# Designing a nanobody against a MIP18 family-like domain

The target was a MIP18 family-like domain-containing protein.

Target sequence: MAEEIQLIDALKQVIDPELMVNIVDLGLVYDIAQEEEGVVQVQMTLTSPACPAGPQIISQAKMALEGVEDVNEAKIELVMSPPWSPERMTDDARDQLGIF

Starting nanobody, numbered sequentially rather than by an antibody scheme: QVQLVESGGGLVQAGGSLRLSCAASGIISSINLNGWYRQAPGKERELVAGIKVRGGNTYYADSVKGRFTISRDNAKNTVYLQMNSLKPEDTAVYYCAALEVSRPIEYYWGQGTQVTVSS

Folding the sequences together gives this model.
Amino acid sequence: MAEEIQLIDALKQVIDPELMVNIVDLGLVYDIAQEEEGVVQVQMTLTSPACPAGPQIISQAKMALEGVEDVNEAKIELVMSPPWSPERMTDDARDQLGIF
Amino acid sequence: QVQLVESGGGLVQAGGSLRLSCAASGIISSINLNGWYRQAPGKERELVAGIKVRGGNTYYADSVKGRFTISRDNAKNTVYLQMNSLKPEDTAVYYCAALEVSRPIEYYWGQGTQVTVSS
């Protein structure tokens, strides 16, 4: 089983190309669960239902997690509830985007 | 409301250059990022280049790195895309975008400008 911090660090490598902020600091990752046989399940959202970069972000998240030792397969579930909002961003993400 | 008007598209030979312009008007103070997207026939719209309004950090798709440059002229409220070493696969409608960080993210789009690169 991978350490949760390794999974989080892997997901921090995934940058939303439209906002130029990593998906963890944007608050896009809602849940991470580890199953047997090295399967990782992630629930995540997008900053908008119409986000053009959505498929790219999902693909990159899957690849980043599958690069972690002891992870054999990552399954990304896109969820739209609860909807994303700017309040989910870390202070660092807000600073990067110039938001209070 | 934000209005975006693109210009500068056209037909160019492979290896040539074009400069796209995107003039912004309306209530632009809430815009956090600008971007250029493109959409070729039968394909999904893809991000080509982006720029943060604050700080000026930029992003480029791998397919255009080293060839395209995004920039802003704050005095004119205009965003540019300098496209060099153009290839036939760059053929697409290019759209200027402005993004407001809100709930959800607000996208403002221009009308699009056609870029055609002949071999």
């Amino acid at each position: 089983m991978a350490e949760e911090i390794q999974l989080i660090d892997a997901l921090k490598q995934v940058i939303d190309p439209e906002l130029m902020v990593n998906i963890v600091d944007l608050g896009l990752v809602y849940d991470i669960a580890q199953e047997e046989e090295g399967v990782v399940q992630v629930q995540m959202t997008l900053t908008s239902p119409a986000c053009p970069a959505g498929p790219q972000i999902i693909s990159q998240a899957k690849m980043a997690l599958e690069g972690v030792e002891d992870v054999n397969e990552a399954k990304i579930e896109l969820v739209m509830s609860p909807p994303w909002s700017p309040e989910r961003m870390t202070d660092d993400a807000r600073d990067q985007l110039g938001i209070f | 409301q934000v209005q975006l008007v693109e210009s500068g598209g056209g037909l160019v030979q492979a290896g040539g250059s074009l400069r796209l312009s995107c003039a912004a008007s309306g209530i632009i103070s809430s815009i956090n990022l600008n971007g250029w997207y493109r959409q070729a026939p039968g394909k999904e719209r893809e991000l080509v280049a982006g720029i943060k309004v604050r700080g000026g950090n930029t992003y480029y798709a791998d397919s255009v790195k080293g060839r395209f440059t995004i920039s802003r002229d704050n005095a004119k409220n205009t965003v540019y895309l300098q496209m060099n070493s153009l290839k036939p696969e760059d053929t697409a409608v290019y759209y200027c975008a402005a993004l407001e960080v809100s709930r959800p993210i607000e996208y403002y789009w221009g009308q699009g400008t056609q870029v055609t690169v002949s071999s």

All structures and outcomes here came from computer prediction, not from laboratory measurement.

## Round 1: K52H/I105H/Y107D

In the starting nanobody, K52 in CDR2 lay against target M20. In CDR3, I105 touched target L19, T47 and W84 and paired its backbone with that of T47, while Y107 hydrogen-bonded to target E18 and rested on target P52.

Predicted binding was greatly reduced, so the starting design remained the current lead. No reliable complex emerged. Aspartate beside the acidic E18 may have been repelled, though either histidine could also have contributed.

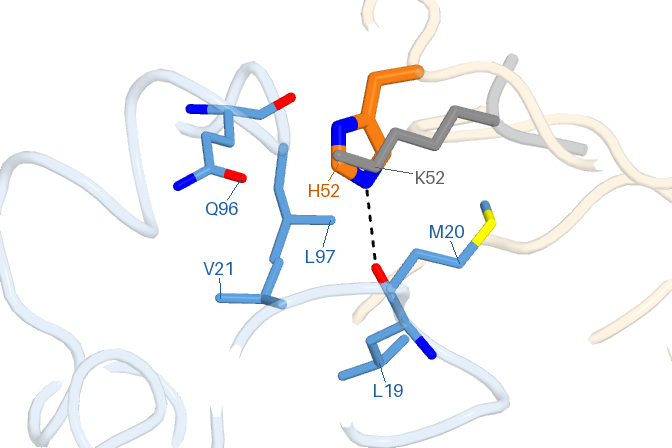
K52H, with the old side chain gray, the new one orange, and target residues including M20, Q96 and L97 blue. Here and below, any dashes link polar atoms that lie close in one sampled model; the text follows the consensus of the predictions, so the two can differ.

## Round 2: Y59F/R103D

Y59 in CDR2 contacted target P17 and M20, and R103 in CDR3 leaned on target S85.

Predicted binding was essentially unchanged, and the pair was not kept. F59 held the same partners, suggesting that the hydroxyl was dispensable, and D103 touched target S85 and P86. Binder Y37, V101 and P104 each gave up some packing, with little net effect.

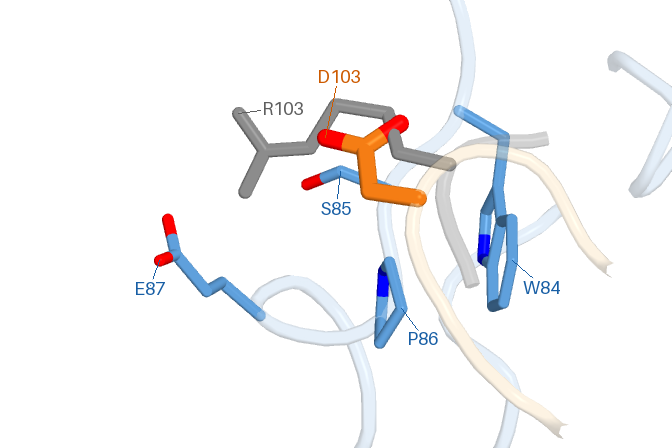
R103D beside target W84, S85, P86 and E87.

## Round 3: L99F/Y107F

Both replacements fell in CDR3, where L99 grazed target E18 and L19, and Y107 hydrogen-bonded to E18.

This variant was expected to be a far weaker binder and was dropped. Its position on the target was uncertain. F107 lacked the hydroxyl suited to E18, and a rigid ring at 99 may have crowded the same area; the two effects could not be separated.

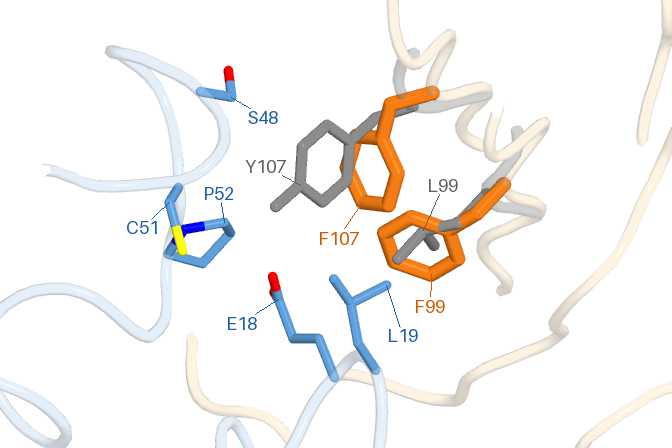
L99F/Y107F overlaid on the current lead's pose, with target E18, L19 and P52.

## Round 4: G50R/K52R/N57G

These CDR2 residues surrounded target M20, with K52 pressed against it and G50 and N57 at the edge of contact.

The result was a large predicted loss, leaving the current lead in place. There was no dependable pose to inspect, but bulky, charged arginines plausibly made poor neighbours for a hydrophobic methionine.

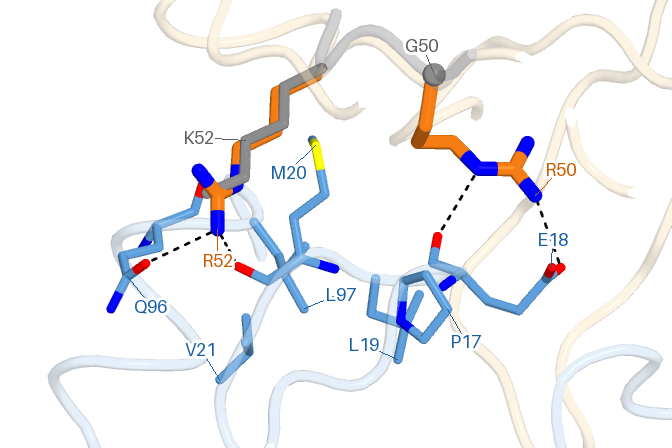
G50R/K52R near target P17, M20 and Q96.

## Round 5: P104Q/Y107N

In CDR3, P104 sat against target S48 and P49, while Y107 spanned target E18 and P52.

Predicted affinity was much lower, and neither replacement was retained. The nanobody could not be placed with confidence. Removing proline may have loosened the loop, and asparagine was probably too short to stand in for tyrosine.

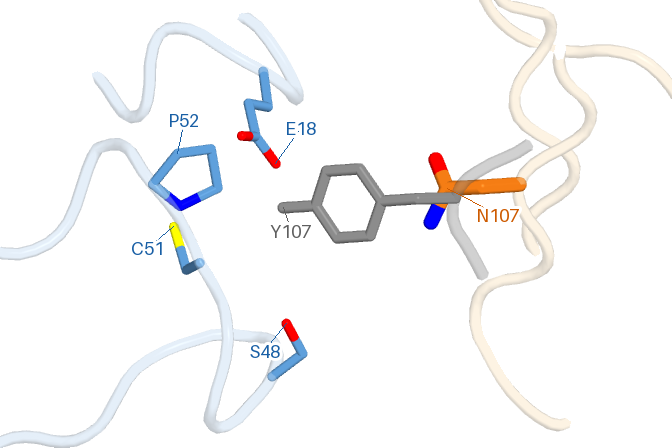
Y107N with target E18, S48, C51 and P52.

## Round 6: Y59N/V101I

Y59 covered target P17 and M20 from CDR2, and V101 in CDR3 touched target P86 and I99.

Predicted binding was improved, and this variant became the current lead. N59 hydrogen-bonded to the backbone of target P17 while staying against M20. The larger I101 kept valine's partners and also reached target L97, and binder K52 gained a hydrogen bond to the backbone of target Q96. The new polar contacts, fuller hydrophobic packing, or both could explain the gain.

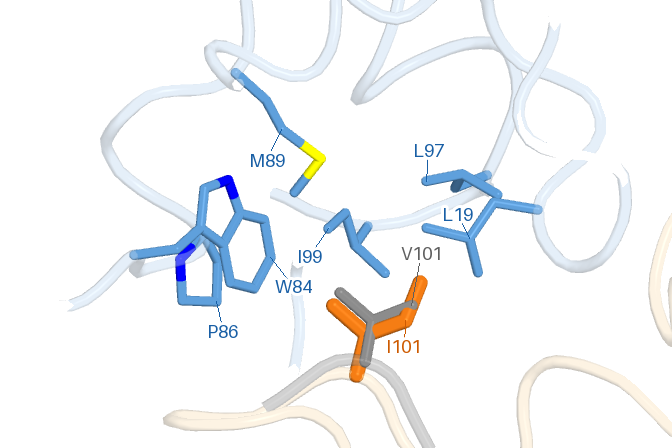
V101I among target L19, P86, L97 and I99.

## Round 7: R103H/I105Y

In the current lead, R103 touched target S85 and P86 and formed a salt bridge with E87. I105 still nestled against target L19, T47 and W84.

The pair was predicted to be damaging and was discarded. H103 made no lasting contact. Y105 hydrogen-bonded to target T47 but lost the backbone pairing and the L19 contact, suggesting that its ring was too large to let the loop sit as before.

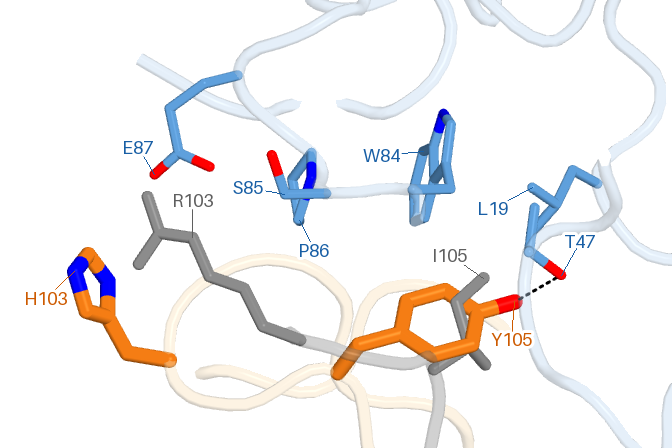
R103H/I105Y with target T47, W84, S85 and E87.

## Round 8: L33D/I101V/S102N

L33 in CDR1 rested on target L19. In CDR3, I101 contacted target P86, L97 and I99, and S102 skimmed target W84 and P86.

Predicted affinity was far lower, so the current lead stood. The nanobody adopted a different pose, with D33 hydrogen-bonded to target S48, V101 only brushing target L19, and N102 free of steady contact. Valine had served at 101 in the starting design, making a charge beside hydrophobic L19 the likelier cause of the shift.

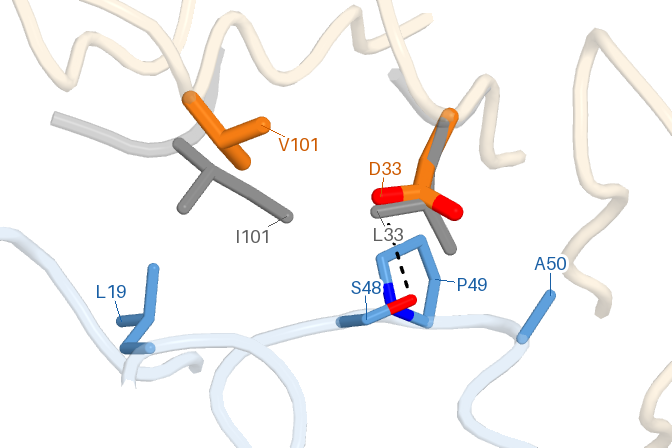
L33D/I101V near target L19, S48 and P49, with the earlier binder overlaid on the variant's pose.

## Round 9: T58S/S102D/R103Y

T58 in CDR2 had only marginal contact with target M20, as did S102 with target W84 and P86. R103 carried the salt bridge to target E87.

Predicted binding was reduced, and the variant was set aside. S58 and D102 remained peripheral, Y103 lay on target W84 and S85, and binder P104 lost its packing against target S48 and P49. That disturbance, or a more negative loop near E87, may have been responsible.

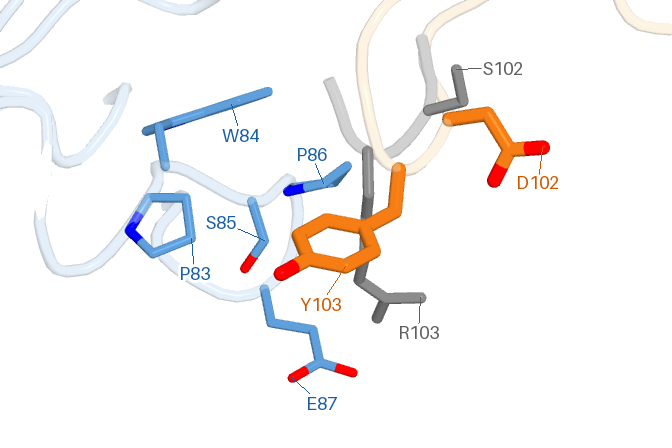
S102D/R103Y beside target W84, S85, P86 and E87.

## Round 10: L99F/I101M/R103Y

Within CDR3, L99 lightly touched target E18 and L19, I101 met target P86, L97 and I99, and R103 ran along target S85 to E87.

A much weaker binder was predicted, and nothing was carried forward. No trustworthy pose was available to explain it. L99F and R103Y had each appeared in an earlier predicted loss, hinting that these sites disfavored aromatic bulk.

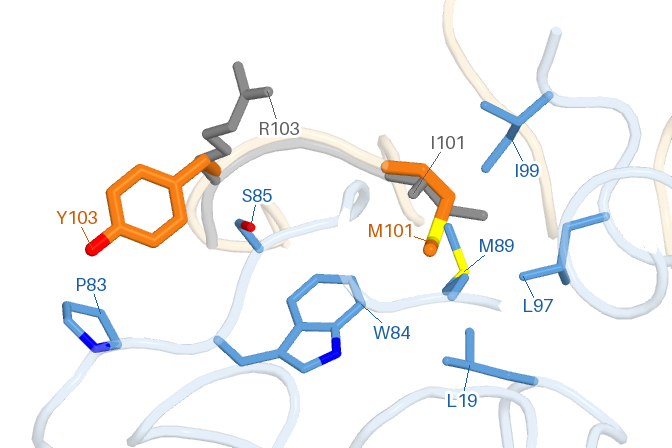
I101M/R103Y with target W84, S85, L97 and I99.

## Round 11: S102T/Y107N

S102 lay at the fringe of target W84 and P86, whereas Y107 engaged target E18 and P52 directly.

The predicted loss was large, and the current lead was retained. T102 remained marginal, N107 had no stable partner, and framework Y37 no longer packed against target P52. Because S102T was a conservative change at the periphery, the missing tyrosine was the more probable cause.

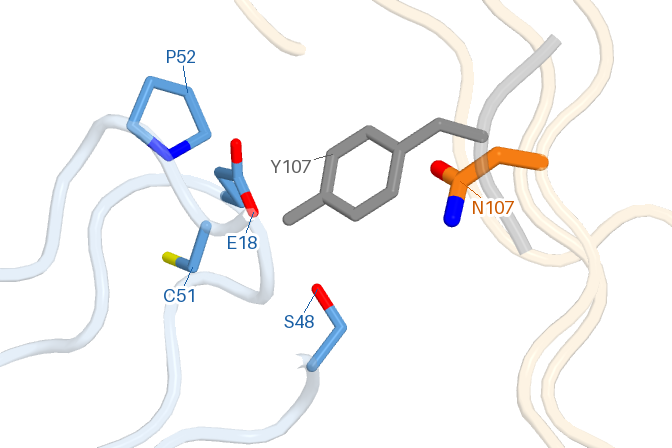
Y107N near target E18, C51 and P52.

## Round 12: L33E/P104T

L33 in CDR1 contacted target L19, and P104 in CDR3 fitted against target S48 and P49.

These replacements were predicted to be severely damaging and were not adopted. The binding geometry was unresolved. As in round 8, an acid at 33 may have suited L19 poorly, and losing proline could have added a cost in loop flexibility.

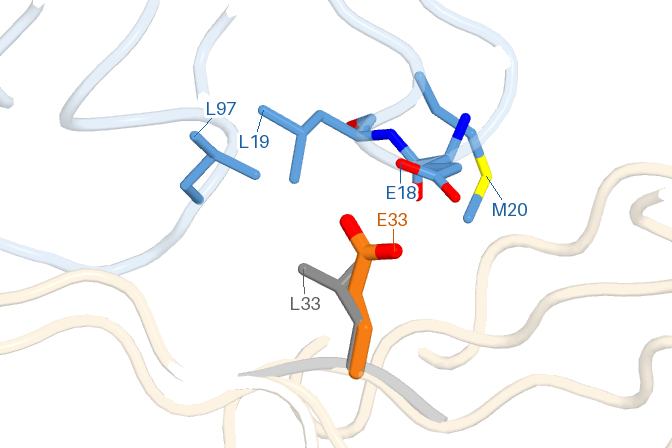
L33E superimposed on the current lead's pose, beside target E18, L19, M20 and L97.

## Round 13: N32A/R54D/N57L

N32 in CDR1 brushed target L97 and I99. In CDR2, R54 hydrogen-bonded to the backbone of target G98, and N57 just reached target M20.

Predicted affinity was lower, so the current lead stayed. Although L57 packed against M20, D54 lost steady contact, A32 remained marginal, and binder I101 slipped off target L97. Trading a long hydrogen-bond donor for a short acid at 54 probably outweighed the added packing.

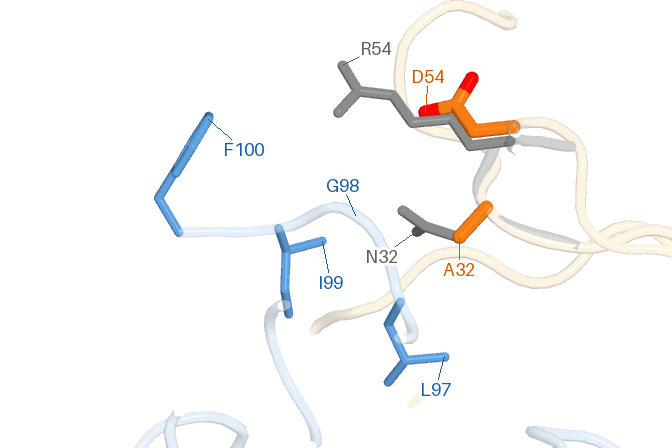
N32A/R54D with target L97, G98, I99 and F100.

## Round 14: K52S/P104V/Y107L

K52 touched target M20 and hydrogen-bonded to the backbone of Q96. P104 met target S48 and P49, and Y107 held target E18 and P52.

Predicted binding was sharply reduced, and the variant was dropped. No convincing complex was obtained. Leucine could not supply tyrosine's hydrogen bond, a plausible cause, although the other replacements altered contact residues too.

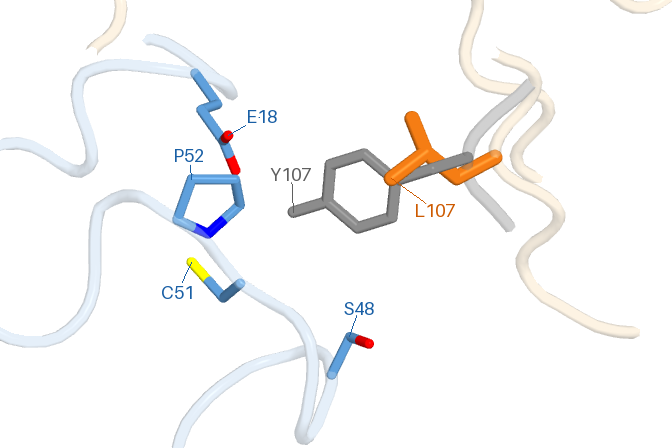
Y107L overlaid on the current lead's pose, with target E18, C51 and P52.

## Round 15: L33F/I101V

L33 lay against target L19, and I101 against target P86, L97 and I99.

The variant was expected to be a much weaker binder and was not kept. F33 contacted target E18 and M20 instead of L19, V101 fell short of target L97, and framework W109 lost contact with target P52. Hydrophobicity alone seemed insufficient at 33, where size probably mattered too, though the shorter side chain at 101 may have shared the blame.

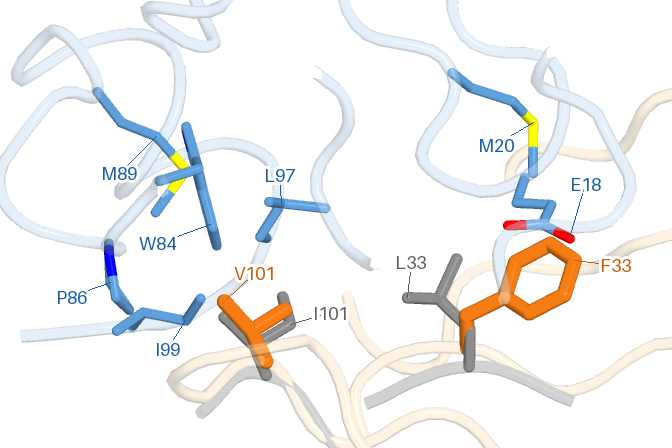
L33F/I101V among target E18, M20, P86, L97 and I99.

## Round 16: K52L/R103S/I105V

K52 contacted target M20 and the Q96 backbone, R103 formed its salt bridge with target E87, and I105 touched target L19, T47 and W84.

Together the replacements gave a predicted gain, joining Y59N/V101I in the current lead. L52 stayed on M20, and S103 touched target S85. V105 preserved the backbone pairing with T47 and added a hydrogen bond from its backbone to target S48. Binder R54 reached target F100, while I101 lost target I99.

Leucine plausibly suited the nonpolar methionine, and the smaller valine may have let CDR3 settle closer. No single replacement could be credited, but the E87 salt bridge was evidently dispensable in this combination.

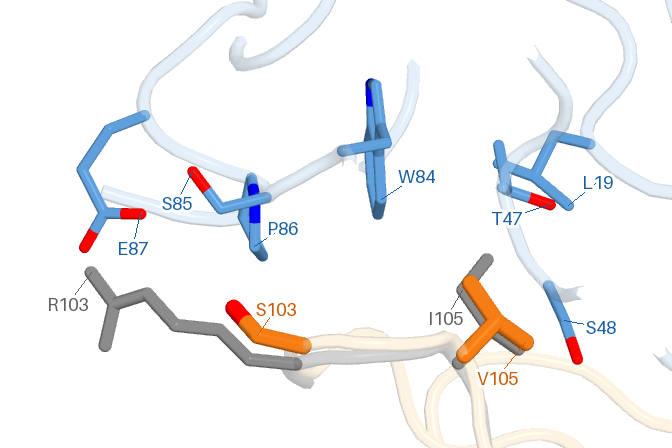
R103S/I105V with target T47, S48, W84 and S85.

## Round 17: R54F/V105P/Y107G

R54 rested on target G98 and F100, V105 paired with the backbone of target T47, and Y107 contacted target E18, C51 and P52.

A large predicted loss left the current lead as it was. No pose could be trusted, but the chemistry suggested reasons: proline lacked a backbone NH to donate a hydrogen bond, and glycine removed the whole side chain facing E18.

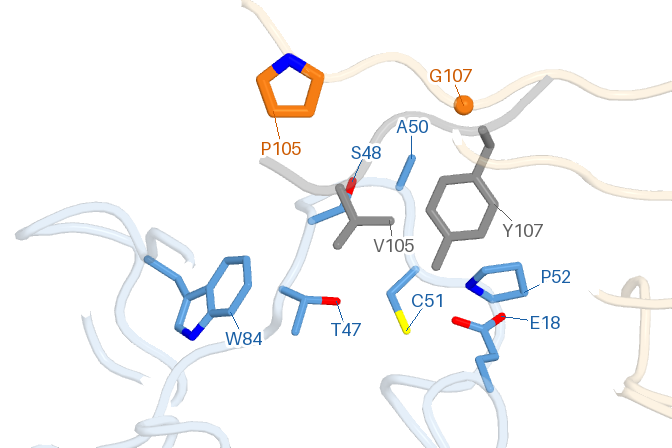
V105P/Y107G laid onto the current lead's pose, near target E18, T47, P52 and W84.

## Round 18: L33V/G55N

L33 in CDR1 leaned on target L19, while G55 in CDR2 had no consistent partner.

Predicted affinity was higher, and this variant became the current lead. V33 only grazed target E18 and L19, as N55 did target Q96. Elsewhere, binder N32 gained a hydrogen bond to the backbone of target L97, and R54 formed a salt bridge with target D95 and a hydrogen bond to its backbone. V105 lost its bond to target S48. The new residues' own contacts did not explain the gain, which may have come from repositioning their neighbours.

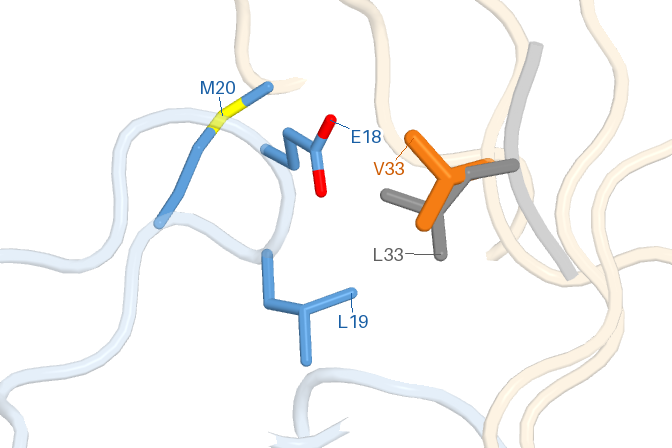
L33V beside target E18, L19 and M20.

## The resulting design

The round 18 variant was the best overall, with predicted binding greatly improved over the start. It carried L33V/K52L/G55N/Y59N/V101I/R103S/I105V, and its interface was modelled with confidence.

Final sequence: QVQLVESGGGLVQAGGSLRLSCAASGIISSINVNGWYRQAPGKERELVAGILVRNGNTNYADSVKGRFTISRDNAKNTVYLQMNSLKPEDTAVYYCAALEISSPVEYYWGQGTQVTVSS

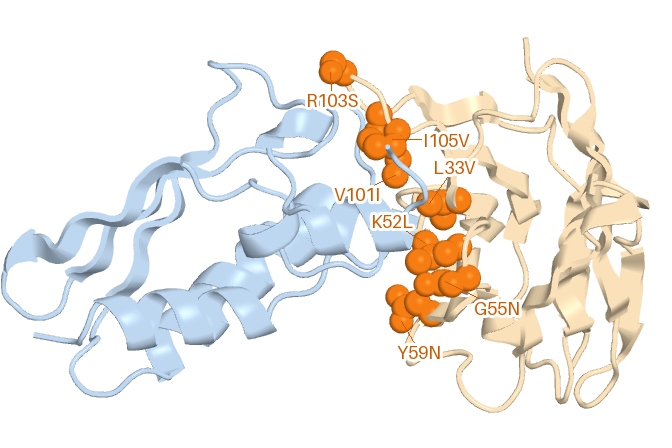
The whole final complex, with the target pale blue, the binder pale orange, and side chains that differ from the start as orange spheres.

## What this target wants from a binder

Replacements always came in groups, so preferences at individual positions remained inferences. Most consistently, the predictions favored tyrosine at binder position 107, which joined framework Y37 in hydrogen-bonding to target E18 and covering target P52. Every variant lacking it suffered a large predicted loss.

Elsewhere in CDR3, they favored isoleucine at 101 against target L19, P86, L97 and I99, proline at 104 against target S48 and P49, and a compact branched residue at 105 that touched target W84 and preserved backbone pairing with T47. Serine sufficed at 103.

In CDR2, the preferred residues were leucine at 52 against target M20 and L97, arginine at 54 reaching target D95, and asparagine at 59 bonding to the backbone of target P17. In CDR1, a modest aliphatic residue at 33 was favored beside N32, which bonded to the backbone of target L97.

The predictions argued against acids or an aromatic ring at 33, phenylalanine at 99, rings at 105, an acid at 54, and arginines crowded around target M20. Overall, they favored closely fitting aliphatic side chains bordered by well-placed hydrogen bonds.